Nanobody design against an Arthrobacter Hpt domain-containing protein

The target is an Hpt domain-containing protein from an unclassified Arthrobacter, possibly one domain of it: MRAVTVPERRRLPLVDRETLDRLQDHLDHPTAVRSFVLEFVQAWDERYLRLSTDIEQCNSVSALDAILSIKTTSTMVGAVRLAQLASGVEDLIRVDEFSAAAELLPRLNSCALETTEELLLGGEAASDEETPG

The starting nanobody, numbered sequentially along the chain: QVQLQESGGGLVQAGGSLRLSCAASGYTSDILLIGWYRQAPGKEREFVAAILSSGRPVYADSVKGRFTISRDNAKNTVYLQMNSLKPEDTAVYYCAAIVDGGGIGNYWGQGTQVTVSS

Predicted starting complex, target first:
Amino acid sequence: MRAVTVPERRRLPLVDRETLDRLQDHLDHPTAVRSFVLEFVQAWDERYLRLSTDIEQCNSVSALDAILSIKTTSTMVGAVRLAQLASGVEDLIRVDEFSAAAELLPRLNSCALETTEELLLGGEAASDEETPG
Amino acid sequence: QVQLQESGGGLVQAGGSLRLSCAASGYTSDILLIGWYRQAPGKEREFVAAILSSGRPVYADSVKGRFTISRDNAKNTVYLQMNSLKPEDTAVYYCAAIVDGGGIGNYWGQGTQVTVSS
């Protein structure tokens, strides 16, 4: 009897460790991952403010650019829940449903805050265990 | 945890109608968004329609006026009434939900085939 335990659910973690590991493999220095993570965390408030302003003003082109920036940078740092929620917001922007997109914004922000906390704690633990190289 | 089960797909003639159902089970009280995507062979998955927790329905332009999304909260079921079907509506239709029950989760069903013949 073989038991292959495969996740039967599509619930994503806040941060995908495999994505961070792949990012480290593509960079010259392991500390570069830390820099990407810190920049993501530090830029969040401004990205969110830009997005929420663009949605409030119903600026389709700007709102799409803002949410795609969030989705792309979230994907790069392994913020997979945030990226998935951003994809939902993106879909609503693409059909010009700004009021609907605005309904998701509080959850987008709270997900990002939880994500940044996990990125900072996980990044600190990982940097303590590995030698830069 | 949330599970989504689609039903109601099938073969229908152009101009006909189908009603898709998506039964949600598990922890479903905090659905932020639940709706339908579709994917035709060789194409990317496409947004079709969704309903937000507020009850606000949203639709892709390609289906406005032909498709209606609704939700029966007592049965935790979302329906997609598809009228005036066209061959280009042929696809696998997926139910998808974003749920915030103790954390954000994104859930997908297995899909149901809709085939529209001329």

Nothing here has been measured, and all structures and effects on binding are model predictions.

The first trial is S54→D in the binder's CDR2, where the serine hydrogen-bonds to target E103. The variant ranks far worse than the starting design, which remains the incumbent. It cannot be placed reliably on the target, probably because a hydrogen-bond donor has become a negative charge facing another.

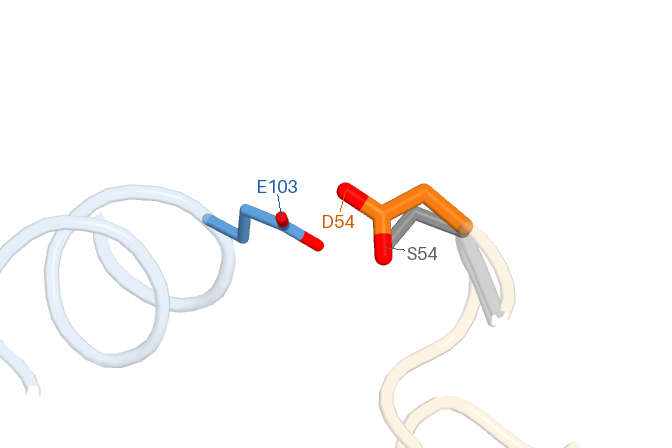
S54→D laid onto the earlier design's pose, with the old side chain gray, the new one orange and target E103 blue. Each close-up shows one of several predicted models, with close polar atoms joined by dashes; the text follows the consensus of the predictions, so the two can differ.

Trial 2 replaces the same serine, the partner of target E103, with a longer acid: S54→E. The calculation strongly disfavors it, and again finds no dependable binding arrangement. The extra reach apparently does not relieve the repulsion.

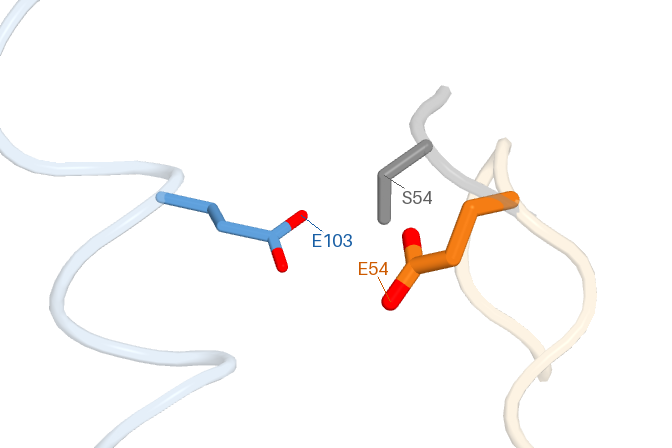
S54→E with target E103.

Trial 3 is R56→H in CDR2. The arginine forms a salt bridge with target E103 and rests against target A100. Predicted affinity decreases, so arginine stays. The binder shifts, and histidine touches target S99 and A100 and hydrogen-bonds to E103. A shorter, mostly neutral side chain is likely a poor substitute for a full positive charge here.

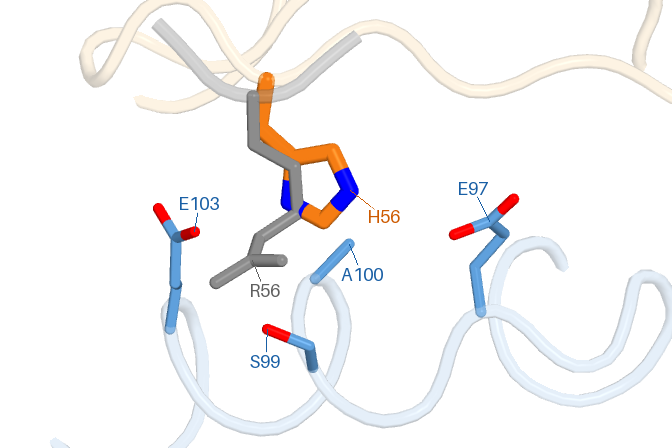
R56→H with target E97, S99, A100 and E103.

Trial 4 makes S53→G, at a CDR2 residue with no consistent target contact. This design ranks better and becomes the incumbent. Glycine makes no steady contact either, but the binder repositions and its I104, in CDR3, gains contact with target R107. The benefit may be indirect, with glycine's backbone freedom letting the loop settle differently.

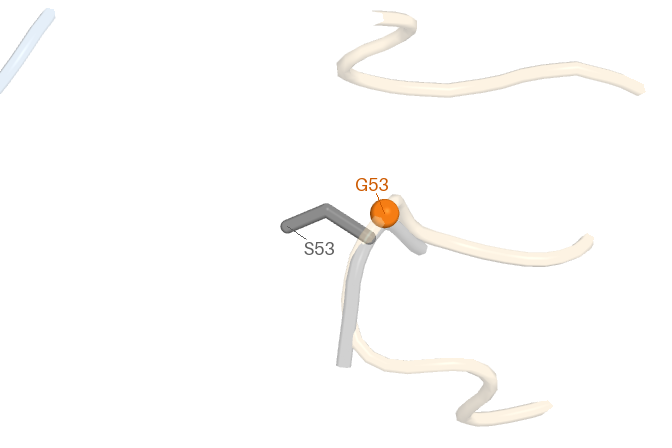
S53→G, with no target residue close enough to be drawn.

Trial 5 is L32→D in CDR1, where the leucine only grazes target L85, L104 and R107. Predicted affinity is essentially unchanged, and leucine is retained. In a shifted pose, aspartate touches L85 and forms a salt bridge with R107, while binder N106 gains a backbone hydrogen bond to target Q84. Binder I104, however, loses target R81 and R107, so gains and losses may cancel.

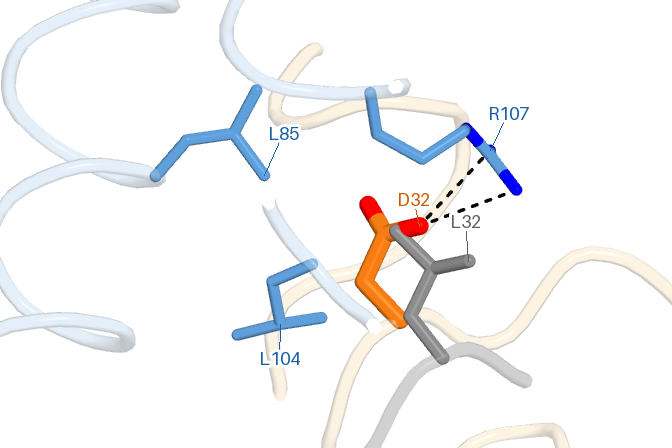
L32→D with target L85, L104 and R107.

Trial 6 swaps that leucine, lightly touching the same target residues, for an amide: L32→N. The change is predicted to impair binding severely and is dropped. No trustworthy pose emerges. Asparagine offers neither leucine's nonpolar surface nor aspartate's charge, which may leave it with little to contribute.

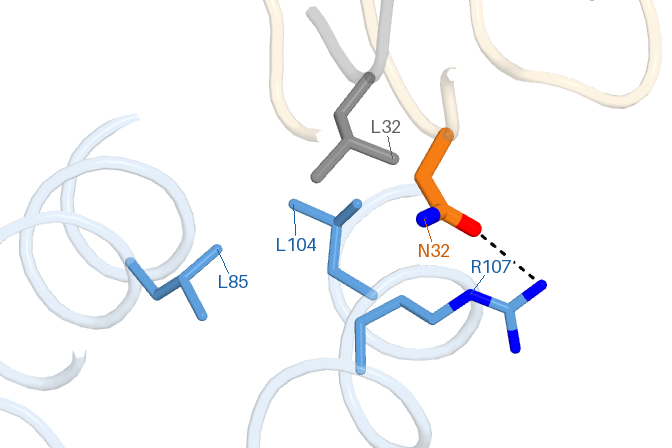
L32→N with target L85, L104 and R107.

In trial 7, L52→T alters a CDR2 residue lying against target A100 and E103. The calculation favors it, and it joins G53 in the incumbent. Threonine keeps both contacts and adds a hydrogen bond to E103; binder L33 also comes against target L92, and binder R56 against target S99. A small hydroxyl-bearing side chain plausibly suits the carboxylate better than a purely nonpolar one.

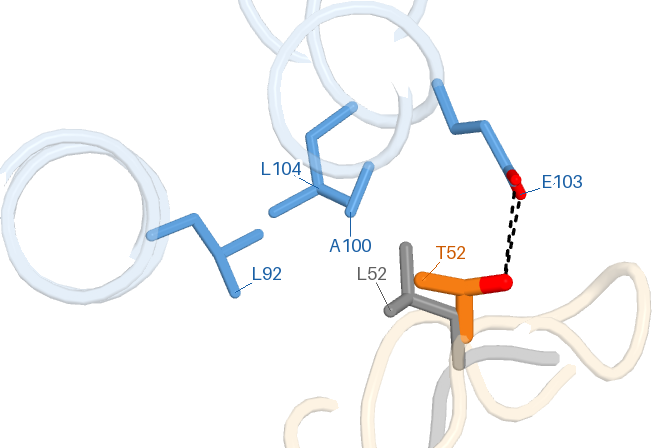
L52→T with target L92, A100, E103 and L104.

Trial 8 is L33→M, at the CDR1 leucine that now meets target L92. It ranks worse and is not kept. Methionine still touches L92, though the pose moves. The contacts do not explain the loss; the branched, less flexible leucine may simply fit better.

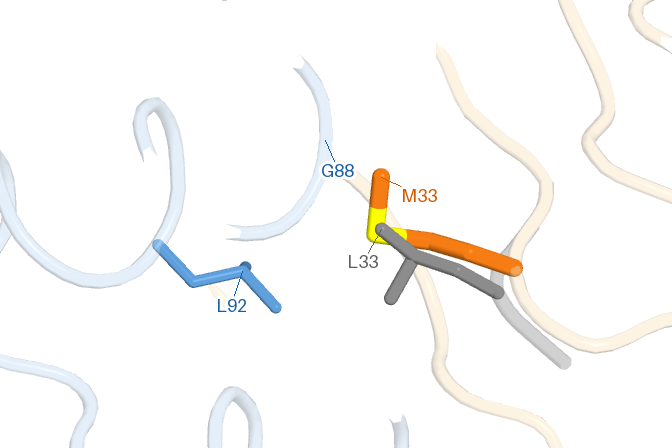
L33→M with target G88 and L92.

Trial 9 moves to CDR3 with G101→Q. The glycine makes a backbone hydrogen bond to target R11. The ranking is about level, so the incumbent stands. The bond persists, and binder F47 picks up contact with target D91. Since the link to R11 uses the backbone, the added side chain probably has little to do.

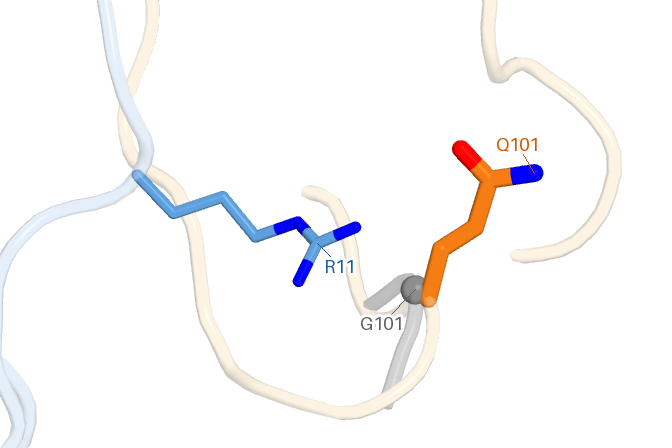
G101→Q with target R11.

Trial 10 is G103→Q, also in CDR3, at a glycine that just brushes target R81 and R107. The calculation shows no real preference, and glycine stays. Glutamine lies along R81 and hydrogen-bonds to it, while binder I104 trades its packing against R81 for a backbone hydrogen bond. The interactions around this arginine seem to be redistributed with no net benefit.

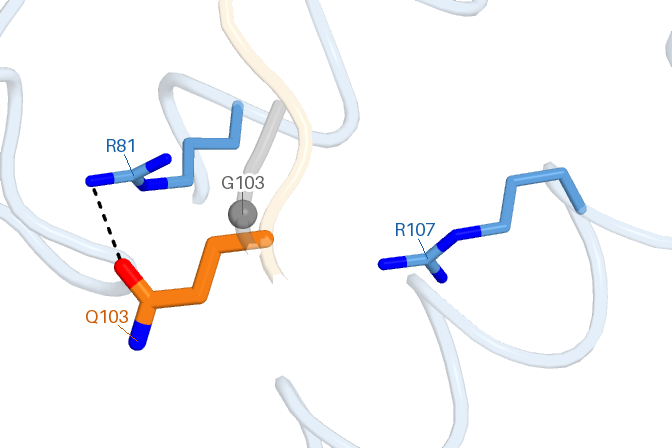
G103→Q with target R81 and R107.

Trial 11 makes N106→T in CDR3, where the asparagine both touches and hydrogen-bonds to target Q84. Predicted affinity increases, and the incumbent now carries T52, G53 and T106. Threonine keeps the contact with Q84 but gives up the hydrogen bond, so the contacts alone do not account for the gain. Its branched shape may steady the loop.

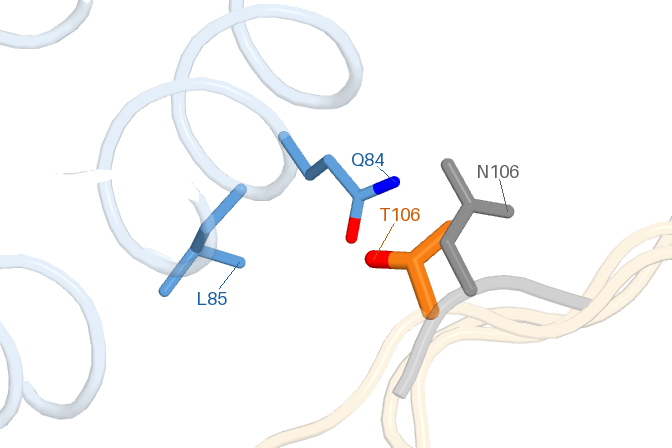
N106→T with target Q84 and L85.

Trial 12 is R56→Y. Here the binder's arginine touches target S99 and A100 and pairs with E103. The variant is disfavored by the calculation and set aside. Tyrosine keeps A100 and hydrogen-bonds to target E97, but the salt bridge is gone, as is a backbone hydrogen bond from binder S54 to E103. As with histidine, a neutral hydrogen bond appears not to replace the ion pair.

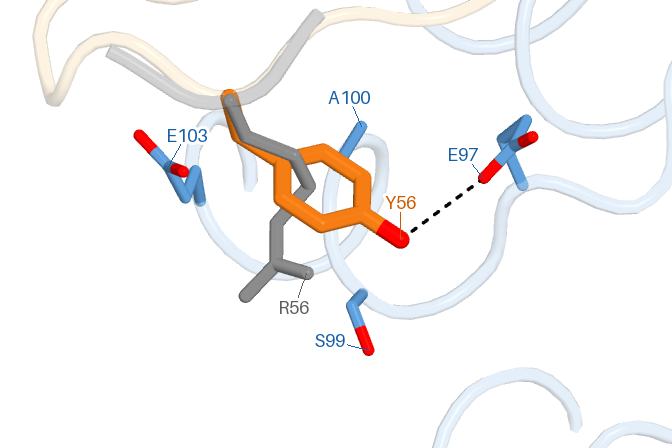
R56→Y with target E97, S99, A100 and E103.

Trial 13 makes G53→D in CDR2, where the glycine is in marginal contact with target E103. The change is predicted to impair binding, so glycine remains. Aspartate hardly reaches E103 either, and binder S54 loses its backbone hydrogen bond to that residue. Since glycine also outranks serine, this position may need backbone freedom, and a negative charge near E103 could add to the cost.

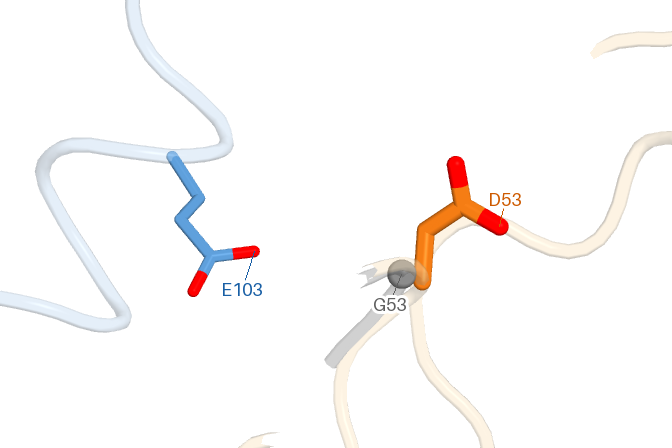
G53→D with target E103.

Trial 14 returns to CDR1 with L32→I; in the incumbent, this leucine rests against target R107. The variant ranks far worse and is discarded. Isoleucine touches both R107 and target L104, so lost contact is not the explanation. Branching next to the backbone may suit this spot poorly, as both leucine and the tolerated aspartate branch one carbon farther out.

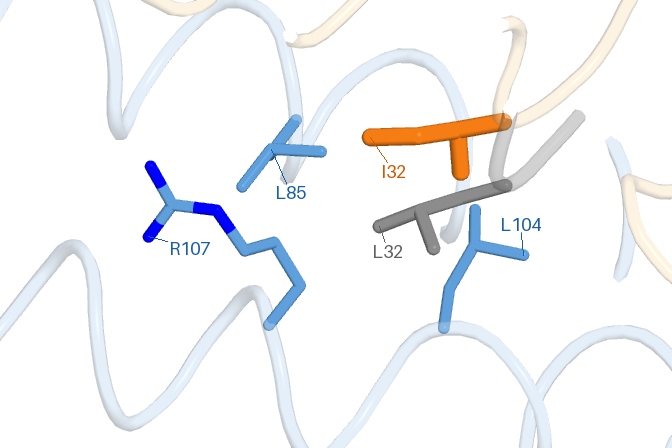
L32→I with target L85, L104 and R107.

Trial 15 is L32→W, replacing the same leucine against target R107 with a large aromatic residue. Predicted affinity decreases sharply, and the incumbent is unchanged. The model cannot settle on a convincing complex, most likely because the ring is too bulky for the space.

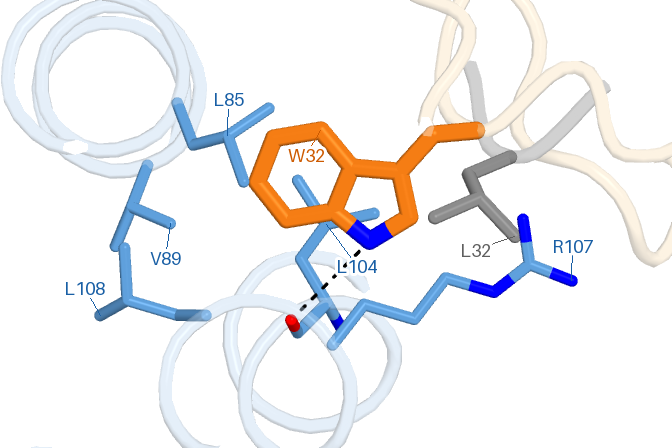
L32→W with target L85, V89, L104, R107 and L108.

The best design overall combines L52→T, S53→G and N106→T. It ranks far better than the start, and its interface is predicted with confidence.

Final sequence: QVQLQESGGGLVQAGGSLRLSCAASGYTSDILLIGWYRQAPGKEREFVAAITGSGRPVYADSVKGRFTISRDNAKNTVYLQMNSLKPEDTAVYYCAAIVDGGGIGTYWGQGTQVTVSS

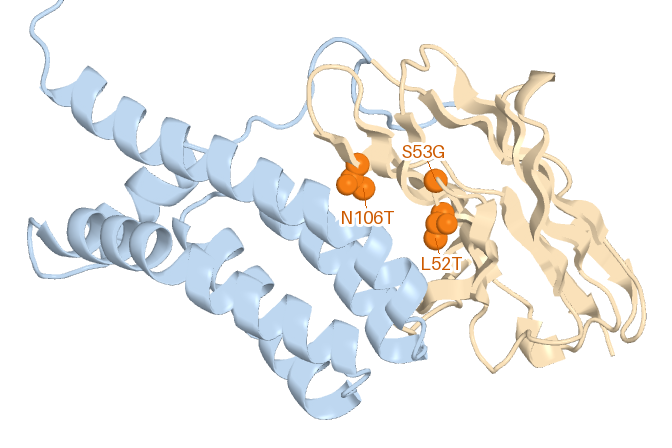
The final complex, with the target pale blue, the binder pale orange and the side chains that differ from the start as orange spheres.

The predictions favor a binder that surrounds target E103 with hydrogen-bond donors and a positive charge. CDR2 supplies these through threonine at 52, serine at 54 and arginine at 56, with a flexible glycine at 53. Acids at 53 or 54 are disfavored, especially at 54, as are histidine and tyrosine in place of the arginine.

Target R107 is the other charged anchor, forming a salt bridge with binder D100 and lying against binder L32 and I104. The calculation favors keeping leucine at 32: aspartate ranks about level, but asparagine, isoleucine and tryptophan rank far worse. Leucine is also preferred to methionine at binder position 33, against target L92. In CDR3, threonine is favored over asparagine at 106, beside target Q84, while glutamine at 101 or 103 brings no predicted advantage.

The rest of the modelled interface is untested by these trials. It includes binder Y37 hydrogen-bonding to target D91, binder F47 against target D91 and V95, binder V58 against target E97, and binder I98 against target L85, with binder Q3 and Y107 reaching target E8 and R11. Overall, the predictions favor complementing the target's charges and keeping well-fitting side chains, and an extra contact is not enough by itself to improve a design's rank.